Mutating a minibinder against an M67 family metallopeptidase

The target was an M67 family metallopeptidase from Cytobacillus.

Target sequence: MNEIIKHCREDLPYEACGLLSGQHGRNEMMWKIRSTEKSPTSFAMDMKQVSAALSGMKKLSQTMTGMYHSHPSAPPLPSRDDIMNFHYPAAAYFIISFANRKTSVKCFKIIDHKAFQVKFEVIR

Starting binder: MVQKLIDLLSNPDKPLTDEQLAAVQIAAARLYDNNGAGVSEEDLEELARLVKIKAKAYRDRRDRRAAQILEFAIALIEVTIESKRQ

The two are predicted to dock like this:
């Protein structure tokens, strides 16, 4: 989790994104993905880096367990576009918000174009 | 399931509904997660080809969101194909 927040903070004022992988339902690795949009309100994943991350996960015998992106000024809630653009039911969806000068993290499952907030635990 | 998607995508001029776009990415995710179990390499290659054609059509019409959904699916399918060949 700290590495994800660090990445998202480093990309301010723009939205950052990335993928998570692991085994046995755990998020064990983070894969930073360059956003091809330099925007405080939107992101788009660099597909070459996505392909490299997905290939790297296979080499480690891991699966994609999550995706994250940041909201520099918006609350930690997925937008309509976020809900409509991500369709990986097995993966958790993390939003890191820096709204109101604090760091907030929420986790969702996106199913049938609906977002359901879920609990997550930081494993240390 | 793959044959249904191949049939669905066989008309390159027909737009996909939001539900159909989601179904393509969901299927690609499932194939990636199970290393393409039960699906021939030839069917995976055909699916990837058809999804690429559809993604390009959406790019040409400047529908960025639909194109991005399909492009992520392409990445999942192509890595799956590479994994089966290794």
């Amino acid at each position: 989790m700290n590495e994800i927040i660090k990445h998202c903070r480093e990309d301010l004022p723009y939205e950052a994104c990335g993928l998570l992988s692991g085994q046995h339902g755990r998020n064990e690795m983070m894969w930073k993905i360059r956003s091809t949009e330099k925007s405080p309100t939107s992101f788009a994943m660099d597909m070459k880096q996505v392909s490299a991350a997905l290939s790297g996960m296979k080499k480690l015998s891991q699966t994609m367990t999550g995706m994250y992106h940041s909201h520099p000024s918006a609350p930690p809630l997925p937008s309509r576009d976020d809900i409509m653009n991500f369709h990986y039911p097995a993966a958790a969806y993390f939003i890191i918000s820096f709204a109101n000068r604090k760091t907030s993290v929420k986790c969702f499952k996106i199913i049938d174009h609906k977002a359901f907030q879920v609990k997550f635990e930081v494993i240390r | 399931m793959v044959q249904k998607l191949i049939d669905l995508l066989s008309n390159p001029d027909k737009p996909l509904t939001d539900e159909q776009l989601a179904a393509v990415q969901i299927a690609a995710a499932r194939l990636y997660d199970n290393n393409g179990a039960g699906v021939s390499e030839e069917d995976l290659e055909e699916l990837a080809r058809l999804v690429k054609i559809k993604a390009k059509a959406y790019r040409d019409r400047r529908d960025r969101r639909a194109a991005q959904i399909l492009e992520f699916a392409i990445a999942l399918i192509e890595v799956t194909i590479e994994s089966k060949r290794q």

All structures and outcomes here were predicted by computer, and none has been confirmed by experiment.

The first step mutated the binder's helix 4: Gln68 to Tyr, Ala75 to Val and Ser83 to Val. Predicted affinity increased. All three old side chains had only grazed the target. Tyr68 lay against the target's Ala44, Met47 and Asn85 and hydrogen bonded to its Met45 backbone, while Val75 met Met47, Val50 and Ser51, and Val83 reached Lys58. Burying more nonpolar surface probably helped, though no mutation could be singled out. This design became the template, the best so far and the basis for further mutations.

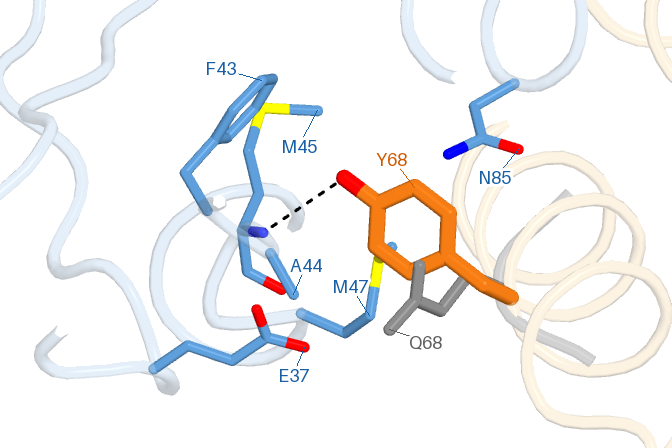
Gln68 to Tyr near the target's Ala44, Met45, Met47 and Asn85, with the old side chain gray, the new one orange and target residues blue. The close-ups each come from a single predicted structure, whose polar contacts are dashed; the discussion ignores those that don't recur across predictions.

Step 2 combined Gln25 to Met, Ala29 to Thr and Tyr32 to Arg in helix 2 with Tyr68 to Thr. It ranked far lower, and no reliable complex emerged. In the template, Gln25 had hydrogen bonded to the target's His87 backbone, Ala29 had sat against its Tyr88, and Tyr32 had covered its Leu54 and Lys58. Losing both tyrosine rings, and bringing a positive charge near that lysine, were plausible causes.

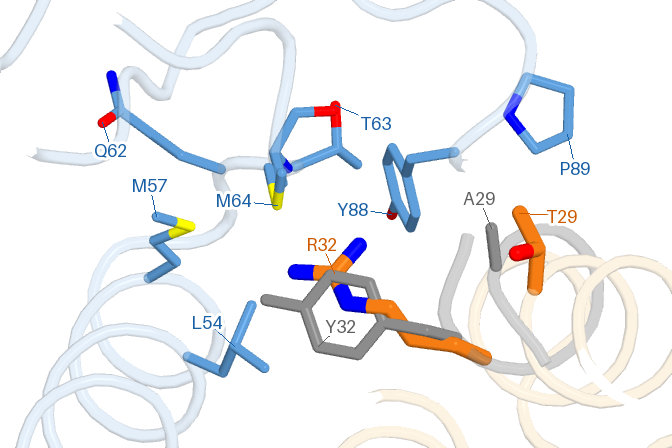
Tyr32 to Arg and Ala29 to Thr, with the target's Leu54, Met57 and Tyr88.

Next came Tyr32 to Glu, Asn35 to Asp in the loop after helix 2, Tyr68 to Thr and Phe72 to Val. This was expected to be a much weaker binder, and its placement was uncertain. Phe72, in helix 4, had nestled among hydrophobic target residues including Met45, Met47, Val50, Met64 and Phe86. Acids might have suited the target's Lys58, Asn35's hydrogen bond partner, but apparently could not make up for the missing rings.

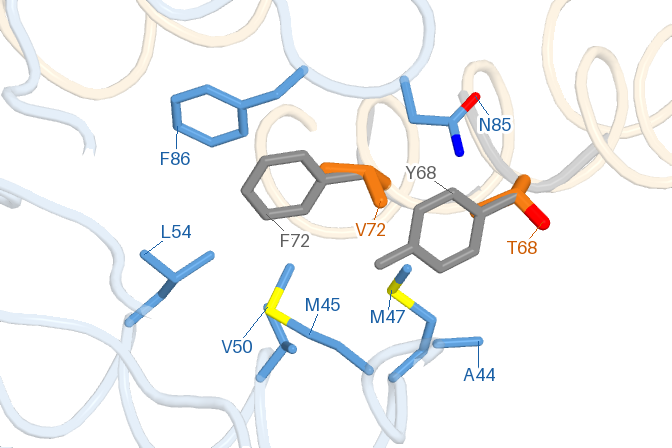
Phe72 to Val and Tyr68 to Thr, laid onto the earlier pose beside the target's Met45, Met47, Val50 and Phe86.

Step 4 changed Lys14 to Ala in a loop, and Ile26 to Val, Ala27 to Glu and Tyr32 to Phe in helix 2. The design ranked higher and became the template. Val26 still touched the target's His87 and Pro89. Phe32 stayed against Leu54 and Lys58, giving up the hydroxyl's hydrogen bond to the Leu54 backbone, so that bond looked dispensable. Binder positions 14 and 27 made no lasting contact, and the source of the gain was unclear.

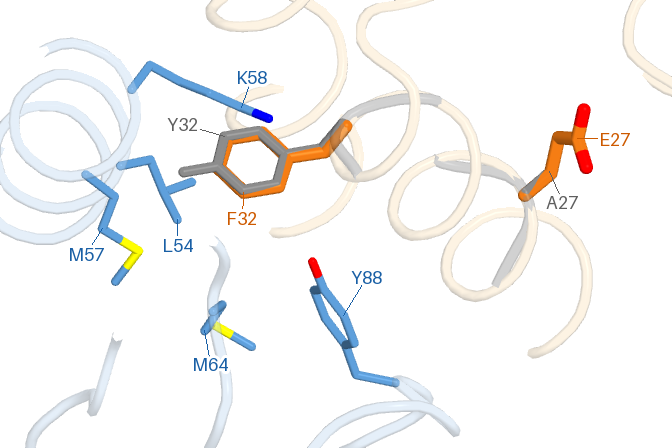
Tyr32 to Phe and Ala27 to Glu, with the target's Leu54, Lys58 and Tyr88.

Ala22 to Val and Phe32 to Ala in helix 2, with Leu76 to Val in helix 4, were predicted to diminish binding sharply. Val22 added the target's His113 to its His87 contact. However, Ala32 kept only the backbone hydrogen bond to Lys58, Val76 fell short of Leu54, and the binder's Asp33 let go of Tyr88. The shorter side chains probably left the hydrophobic patch around the target's Leu54 poorly covered.

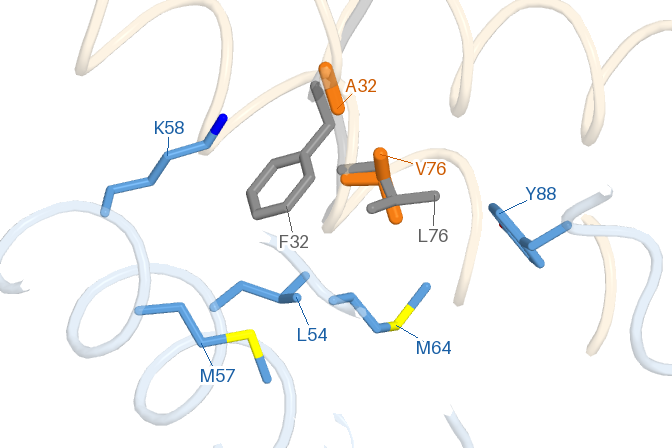
Phe32 to Ala and Leu76 to Val around the target's Leu54, Lys58 and Tyr88.

With Phe32 to Met, Phe72 to Tyr and Leu76 to Phe, predicted affinity decreased steeply. Met32 traded side-chain contact with the target's Lys58 for Tyr88, and Phe76 extended to Met64, while Tyr72 lost Val50 and Met64. A hydroxyl is costly to bury without a partner, and two enlarged neighbours may have crowded each other.

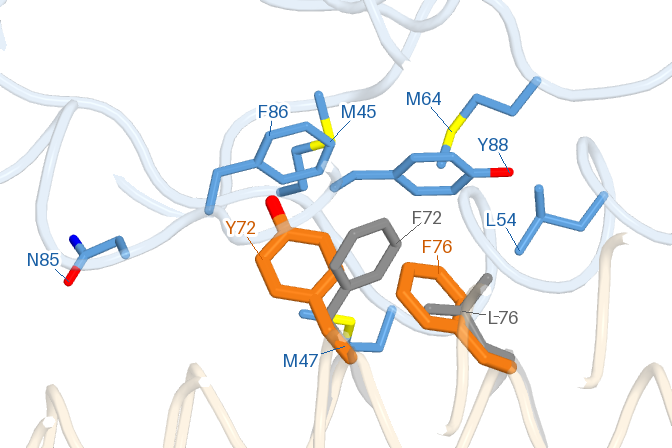
Phe72 to Tyr and Leu76 to Phe among the target's Met47, Leu54, Met64 and Phe86.

Step 7 introduced Glu19 to Leu, Gln25 to Phe and Ala29 to Glu in helix 2, plus Val75 to Thr. The result ranked much lower. Leu19 found no steady partner. Phe25 touched the target's His87 and Tyr88 but could not make glutamine's hydrogen bond, and Thr75 lost Met47. Glu29 put a charge against Tyr88, from which the binder's Asp33 separated. Disturbing the fit along this target loop may have been the main cost.

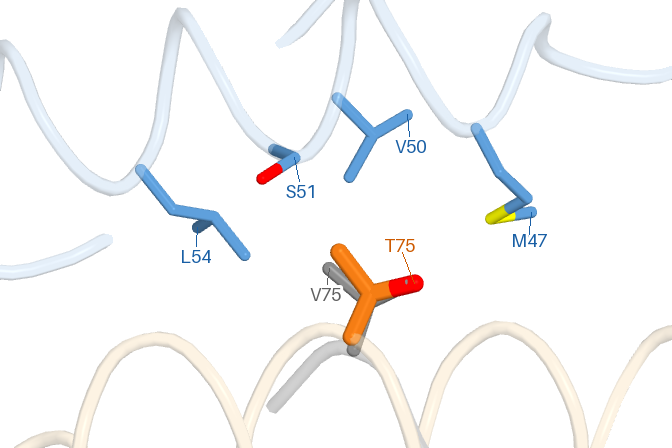
Val75 to Thr facing the target's Met47, Val50, Ser51 and Leu54.

Ala29 to Pro went in with three helix 4 mutations, Tyr68 to Phe, Leu76 to Lys and Glu82 to Phe. Binding was predicted to be far weaker, with no dependable docking position. Proline could have distorted helix 2, and lysine put a charge where leucine had bridged the target's Leu54 and Tyr88. Phe68 lacked the hydroxyl for bonding to the target's Met45, while Glu82 had merely brushed its Ser55.

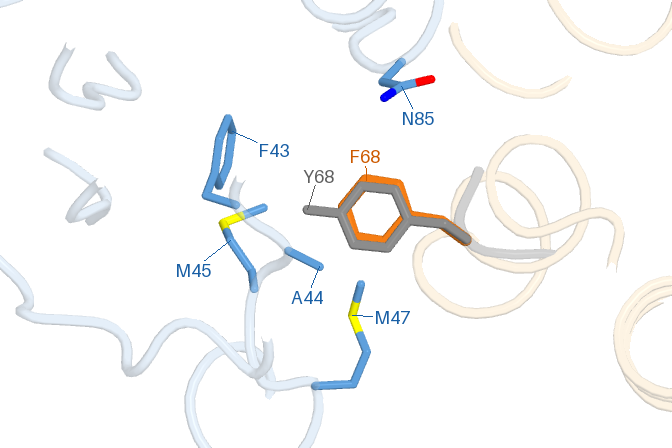
Tyr68 to Phe, laid onto the earlier pose near the target's Ala44, Met45 and Met47.

Step 9, Asp18 to Thr in helix 2 with Phe32 to Tyr and Phe72 to Ile, ranked lower. Residue 18 switched from the target's Met84 to His113, and Tyr32 restored the bond to the Leu54 backbone. Ile72 touched only Met47, abandoning Met45, Val50, Met64 and Phe86. That suggested the pocket needed the reach of a ring as well as hydrophobicity.

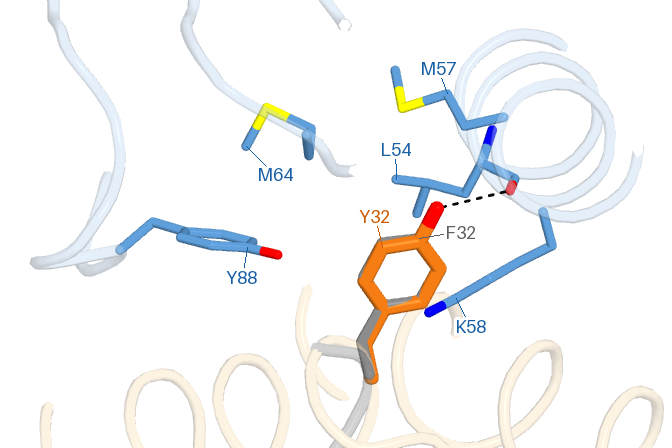
Phe32 to Tyr beside the target's Leu54, Met57 and Lys58.

Predicted affinity decreased with Asp33 to Glu in helix 2, and Tyr68 to Phe and Val79 to Glu in helix 4. Glu33 kept the hydrogen bond to the target's Tyr88 and also touched Thr63. Phe68 lost Ala44 and Met45, backbone bond included, and the binder's Phe72 came away from Met45 and Phe86. The hydroxyl may have held both rings in place, though Glu79 also set a charge against the target's nonpolar Leu54.

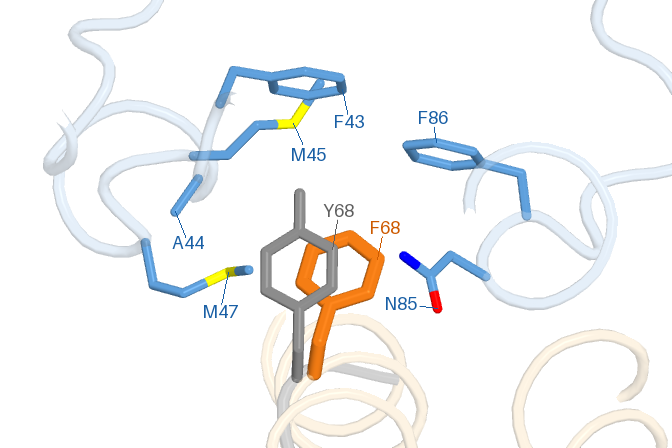
Tyr68 to Phe with the target's Met45, Met47, Asn85 and Phe86.

Step 11 took Ala22 to His, Val26 to Ser, Val75 to Trp and Val83 to Trp. This was expected to be a far weaker binder, and no trustworthy arrangement was found. Tryptophan may have been too bulky where Val75 had fitted against the target's Met47, Val50 and Ser51. Histidine could likewise have crowded its His87, and serine offered less nonpolar surface to Pro89.

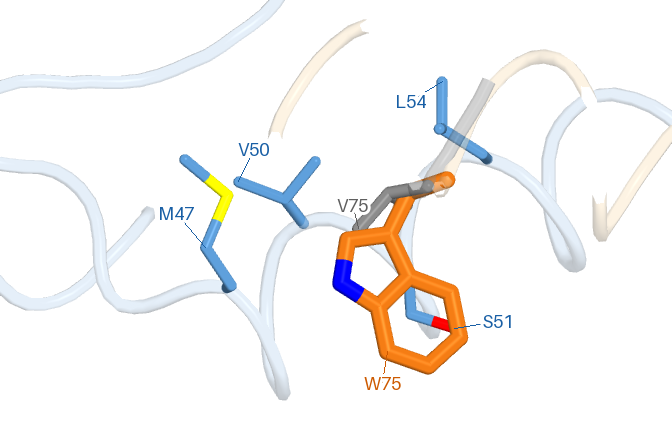
Val75 to Trp by the target's Met47, Val50, Ser51 and Leu54.

Ala22 to Lys, Phe32 to Arg, Leu76 to Ile and Val79 to Leu together ranked far lower. The modelled complex was too uncertain to read new contacts from. The old residues at 32, 76 and 79 had all touched the target's Leu54, so that patch faced a new charge and reshaped side chains at once. Repulsion between Arg32 and the target's Lys58 was another possibility.

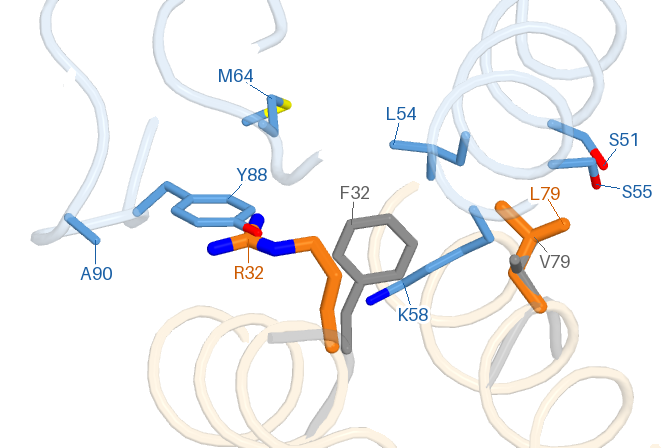
Phe32 to Arg and Val79 to Leu, laid onto the earlier pose around the target's Leu54, Ser55 and Lys58.

Step 13 made Asn11 to Asp in a loop, Phe32 to Tyr and Val75 to Pro. Predicted affinity was essentially unchanged, so the template stayed. Residue 11 remained off the interface, and Tyr32 again bonded to the target's Leu54 backbone. Pro75 exchanged Met47 for Leu54 while keeping Val50 and Ser51. Proline usually strains a helix, but its compact nonpolar ring seemed to be tolerated here.

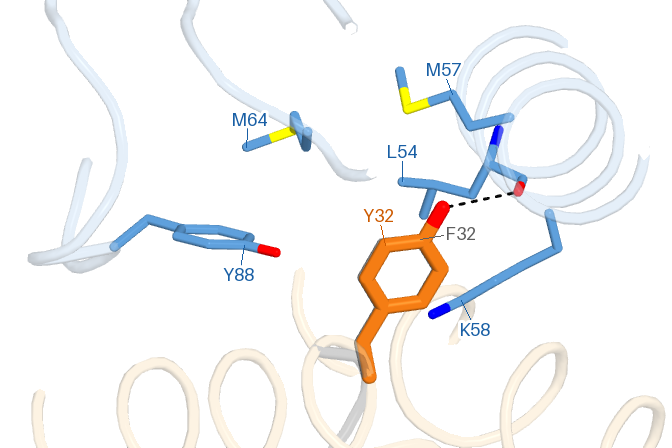
Phe32 to Tyr near the target's Leu54, Lys58 and Met64.

Val26 to Leu, Phe32 to Tyr and, in helix 4, Arg65 to Tyr were predicted to diminish binding greatly. Leu26 kept the target's His87 and Pro89, and Tyr32 behaved as before. Arg65 had only skimmed Met84 and Asn85, whereas Tyr65 rested on Asp81. The contacts did not explain so large a drop, though removing a positive charge near that aspartate may have mattered.

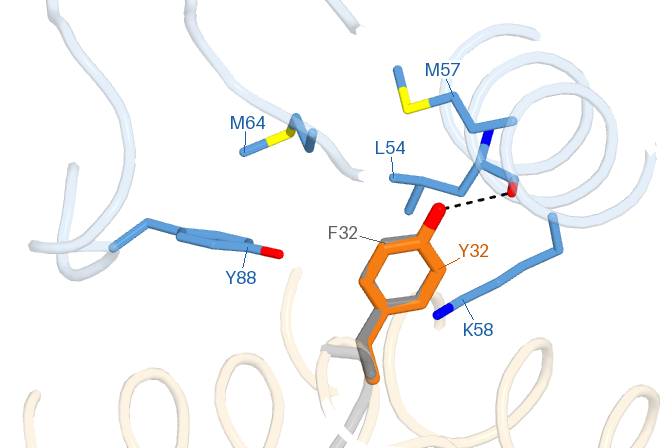
Phe32 to Tyr with the target's Leu54, Lys58 and Tyr88.

Step 15 combined Ala29 to Glu, Phe32 to Leu, Arg65 to Leu and Val83 to Gln, and it ranked far lower. Glu29 formed hydrogen bonds to the target backbone at Ala90 and Ala91, but the binder lost those from Gln25 to His87 and from Asp33 to Tyr88. Leu32 missed the target's Leu54, Leu65 put a nonpolar group against Asp81, and Gln83 stayed on Lys58. The new bonds apparently did not repay the disrupted fit.

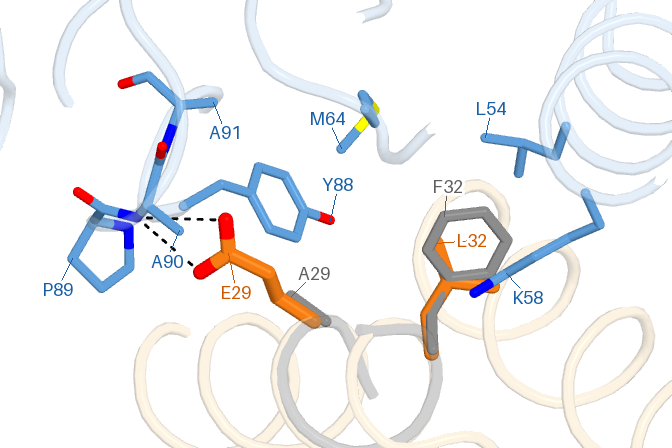
Phe32 to Leu and Ala29 to Glu, with the target's Leu54, Tyr88, Ala90 and Ala91.

Two binder loop mutations, Asp13 to Glu and Ala37 to Glu, accompanied Val26 to Ile and Phe32 to Tyr. The design ranked about level with the template, which was retained. Neither loop position engaged the target. Ile26 and Tyr32, the starting residues, resumed their original contacts, suggesting that either choice worked at each position.

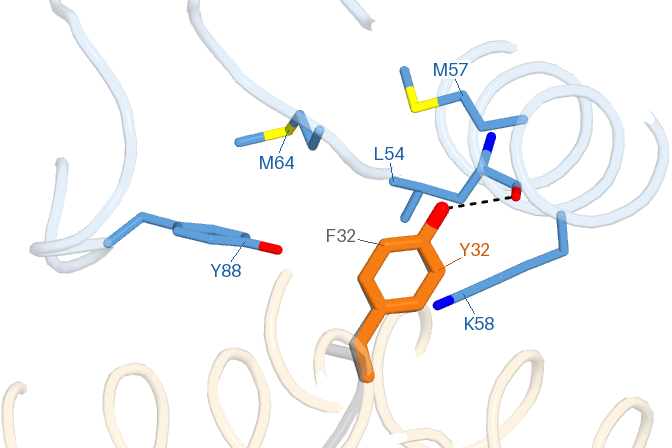
Phe32 to Tyr alongside the target's Leu54, Met57 and Lys58.

Step 17 changed Met1 to Ser at the binder's N terminus, Leu5 to Tyr and Ser10 to Asn in helix 1, and Ile74 to Val in helix 4. These were predicted to boost binding and were carried into the new template. None made steady target contact before or after. Elsewhere, Phe32 gained the target's Met57 and Thr63, and Asp33 hydrogen bonded to Thr63. A small shift in the binder's own helix packing could have been responsible.

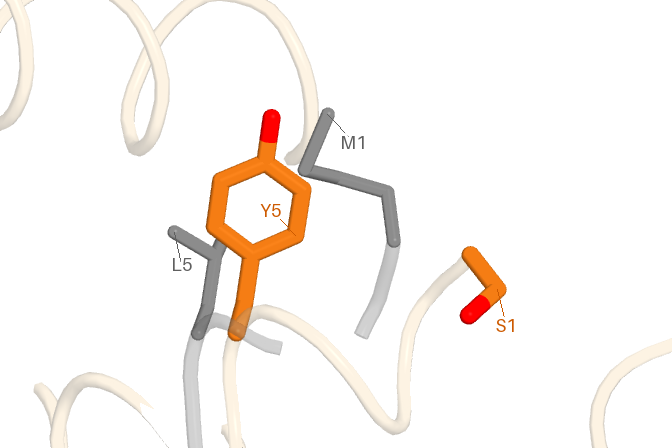
Met1 to Ser and Leu5 to Tyr, with no target residue near enough to draw.

Lys4 to Glu in helix 1, Phe32 to Tyr and Val75 to Ala left predicted affinity about the same, and were not adopted. Residue 4 was away from the interface. Tyr32 regained the bond to the target's Leu54 backbone but lost Met57, and Ala75 touched only Ser51. Valine's extra contacts therefore seemed optional in this setting.

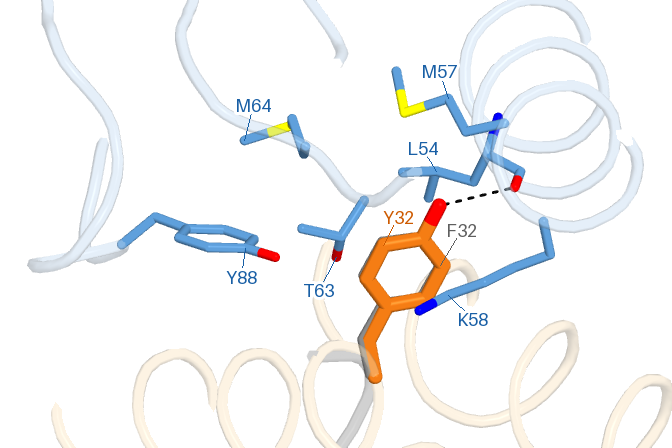
Phe32 to Tyr next to the target's Leu54, Met57, Lys58 and Thr63.

Step 19, Glu19 to Leu, Arg65 to Lys and Leu76 to Gln, gave a much weaker predicted binder. Leu19 lost a faint contact with the target's His113. In this template Arg65 had formed a salt bridge with Asp81, touched Met84 and hydrogen bonded to Asn85, but lysine kept only the salt bridge. Gln76 lost Tyr88, and the binder's Gln25 left His87. Arginine's broader tip and leucine's nonpolar surface may both have been missed.

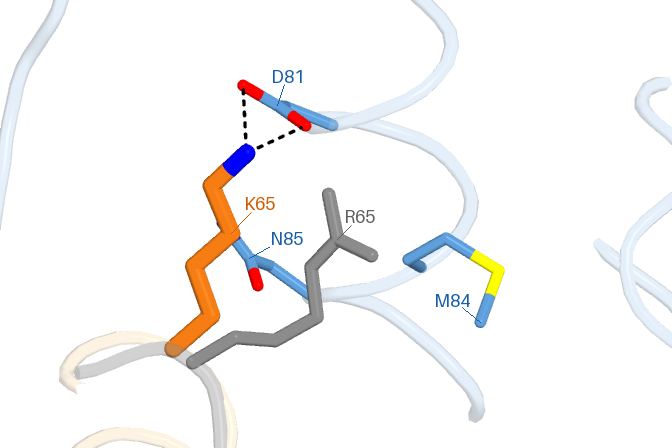
Arg65 to Lys with the target's Asp81, Met84 and Asn85.

The best design came from step 17 and carried the mutations of steps 1, 4 and 17. It ranked far higher than the starting binder, with a confidently predicted interface.

Final binder: SVQKYIDLLNNPDAPLTDEQLAAVQVEAARLFDNNGAGVSEEDLEELARLVKIKAKAYRDRRDRRAAYILEFAVVLIEVTIEVKRQ

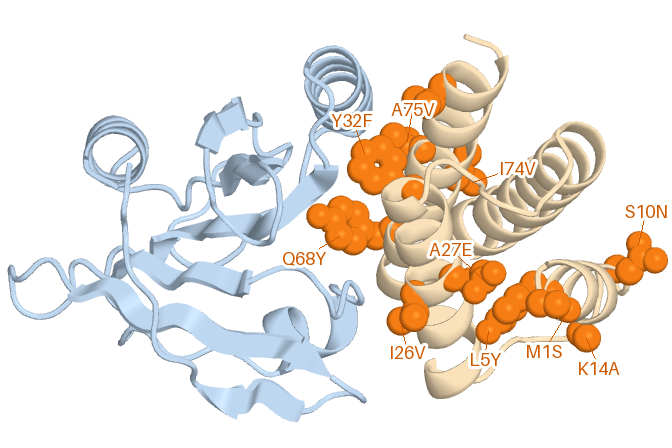
The final complex, with the target pale blue, the binder pale orange and side chains that differ from the start as orange spheres.

For this target, the predictions favored a hydrophobic core supplied by binder helices 2 and 4, although grouped mutations make each position's preference an inference. Phe72 suited the pocket around the target's Met45, Met47, Val50, Met64 and Phe86, with Tyr68 beside it bonding to the Met45 backbone. The target's Leu54 was best covered by Phe or Tyr at binder position 32, together with Leu76 and Val79. Position 75 accepted compact nonpolar Val, Ala or Pro.

Along the target's His87 to Pro89 loop, the predictions favored alanines at binder positions 22 and 29, Val or Ile at 26, and hydrogen bonds from Gln25 and Asp33. Arg65 suited the target's Asp81 and Asn85. They argued against non-aromatic residues at 32, polar or charged ones at 76 and 79, added bulk at 22, 29 or 75, and even conservative replacements of Arg65, Tyr68, Phe72 or Leu76.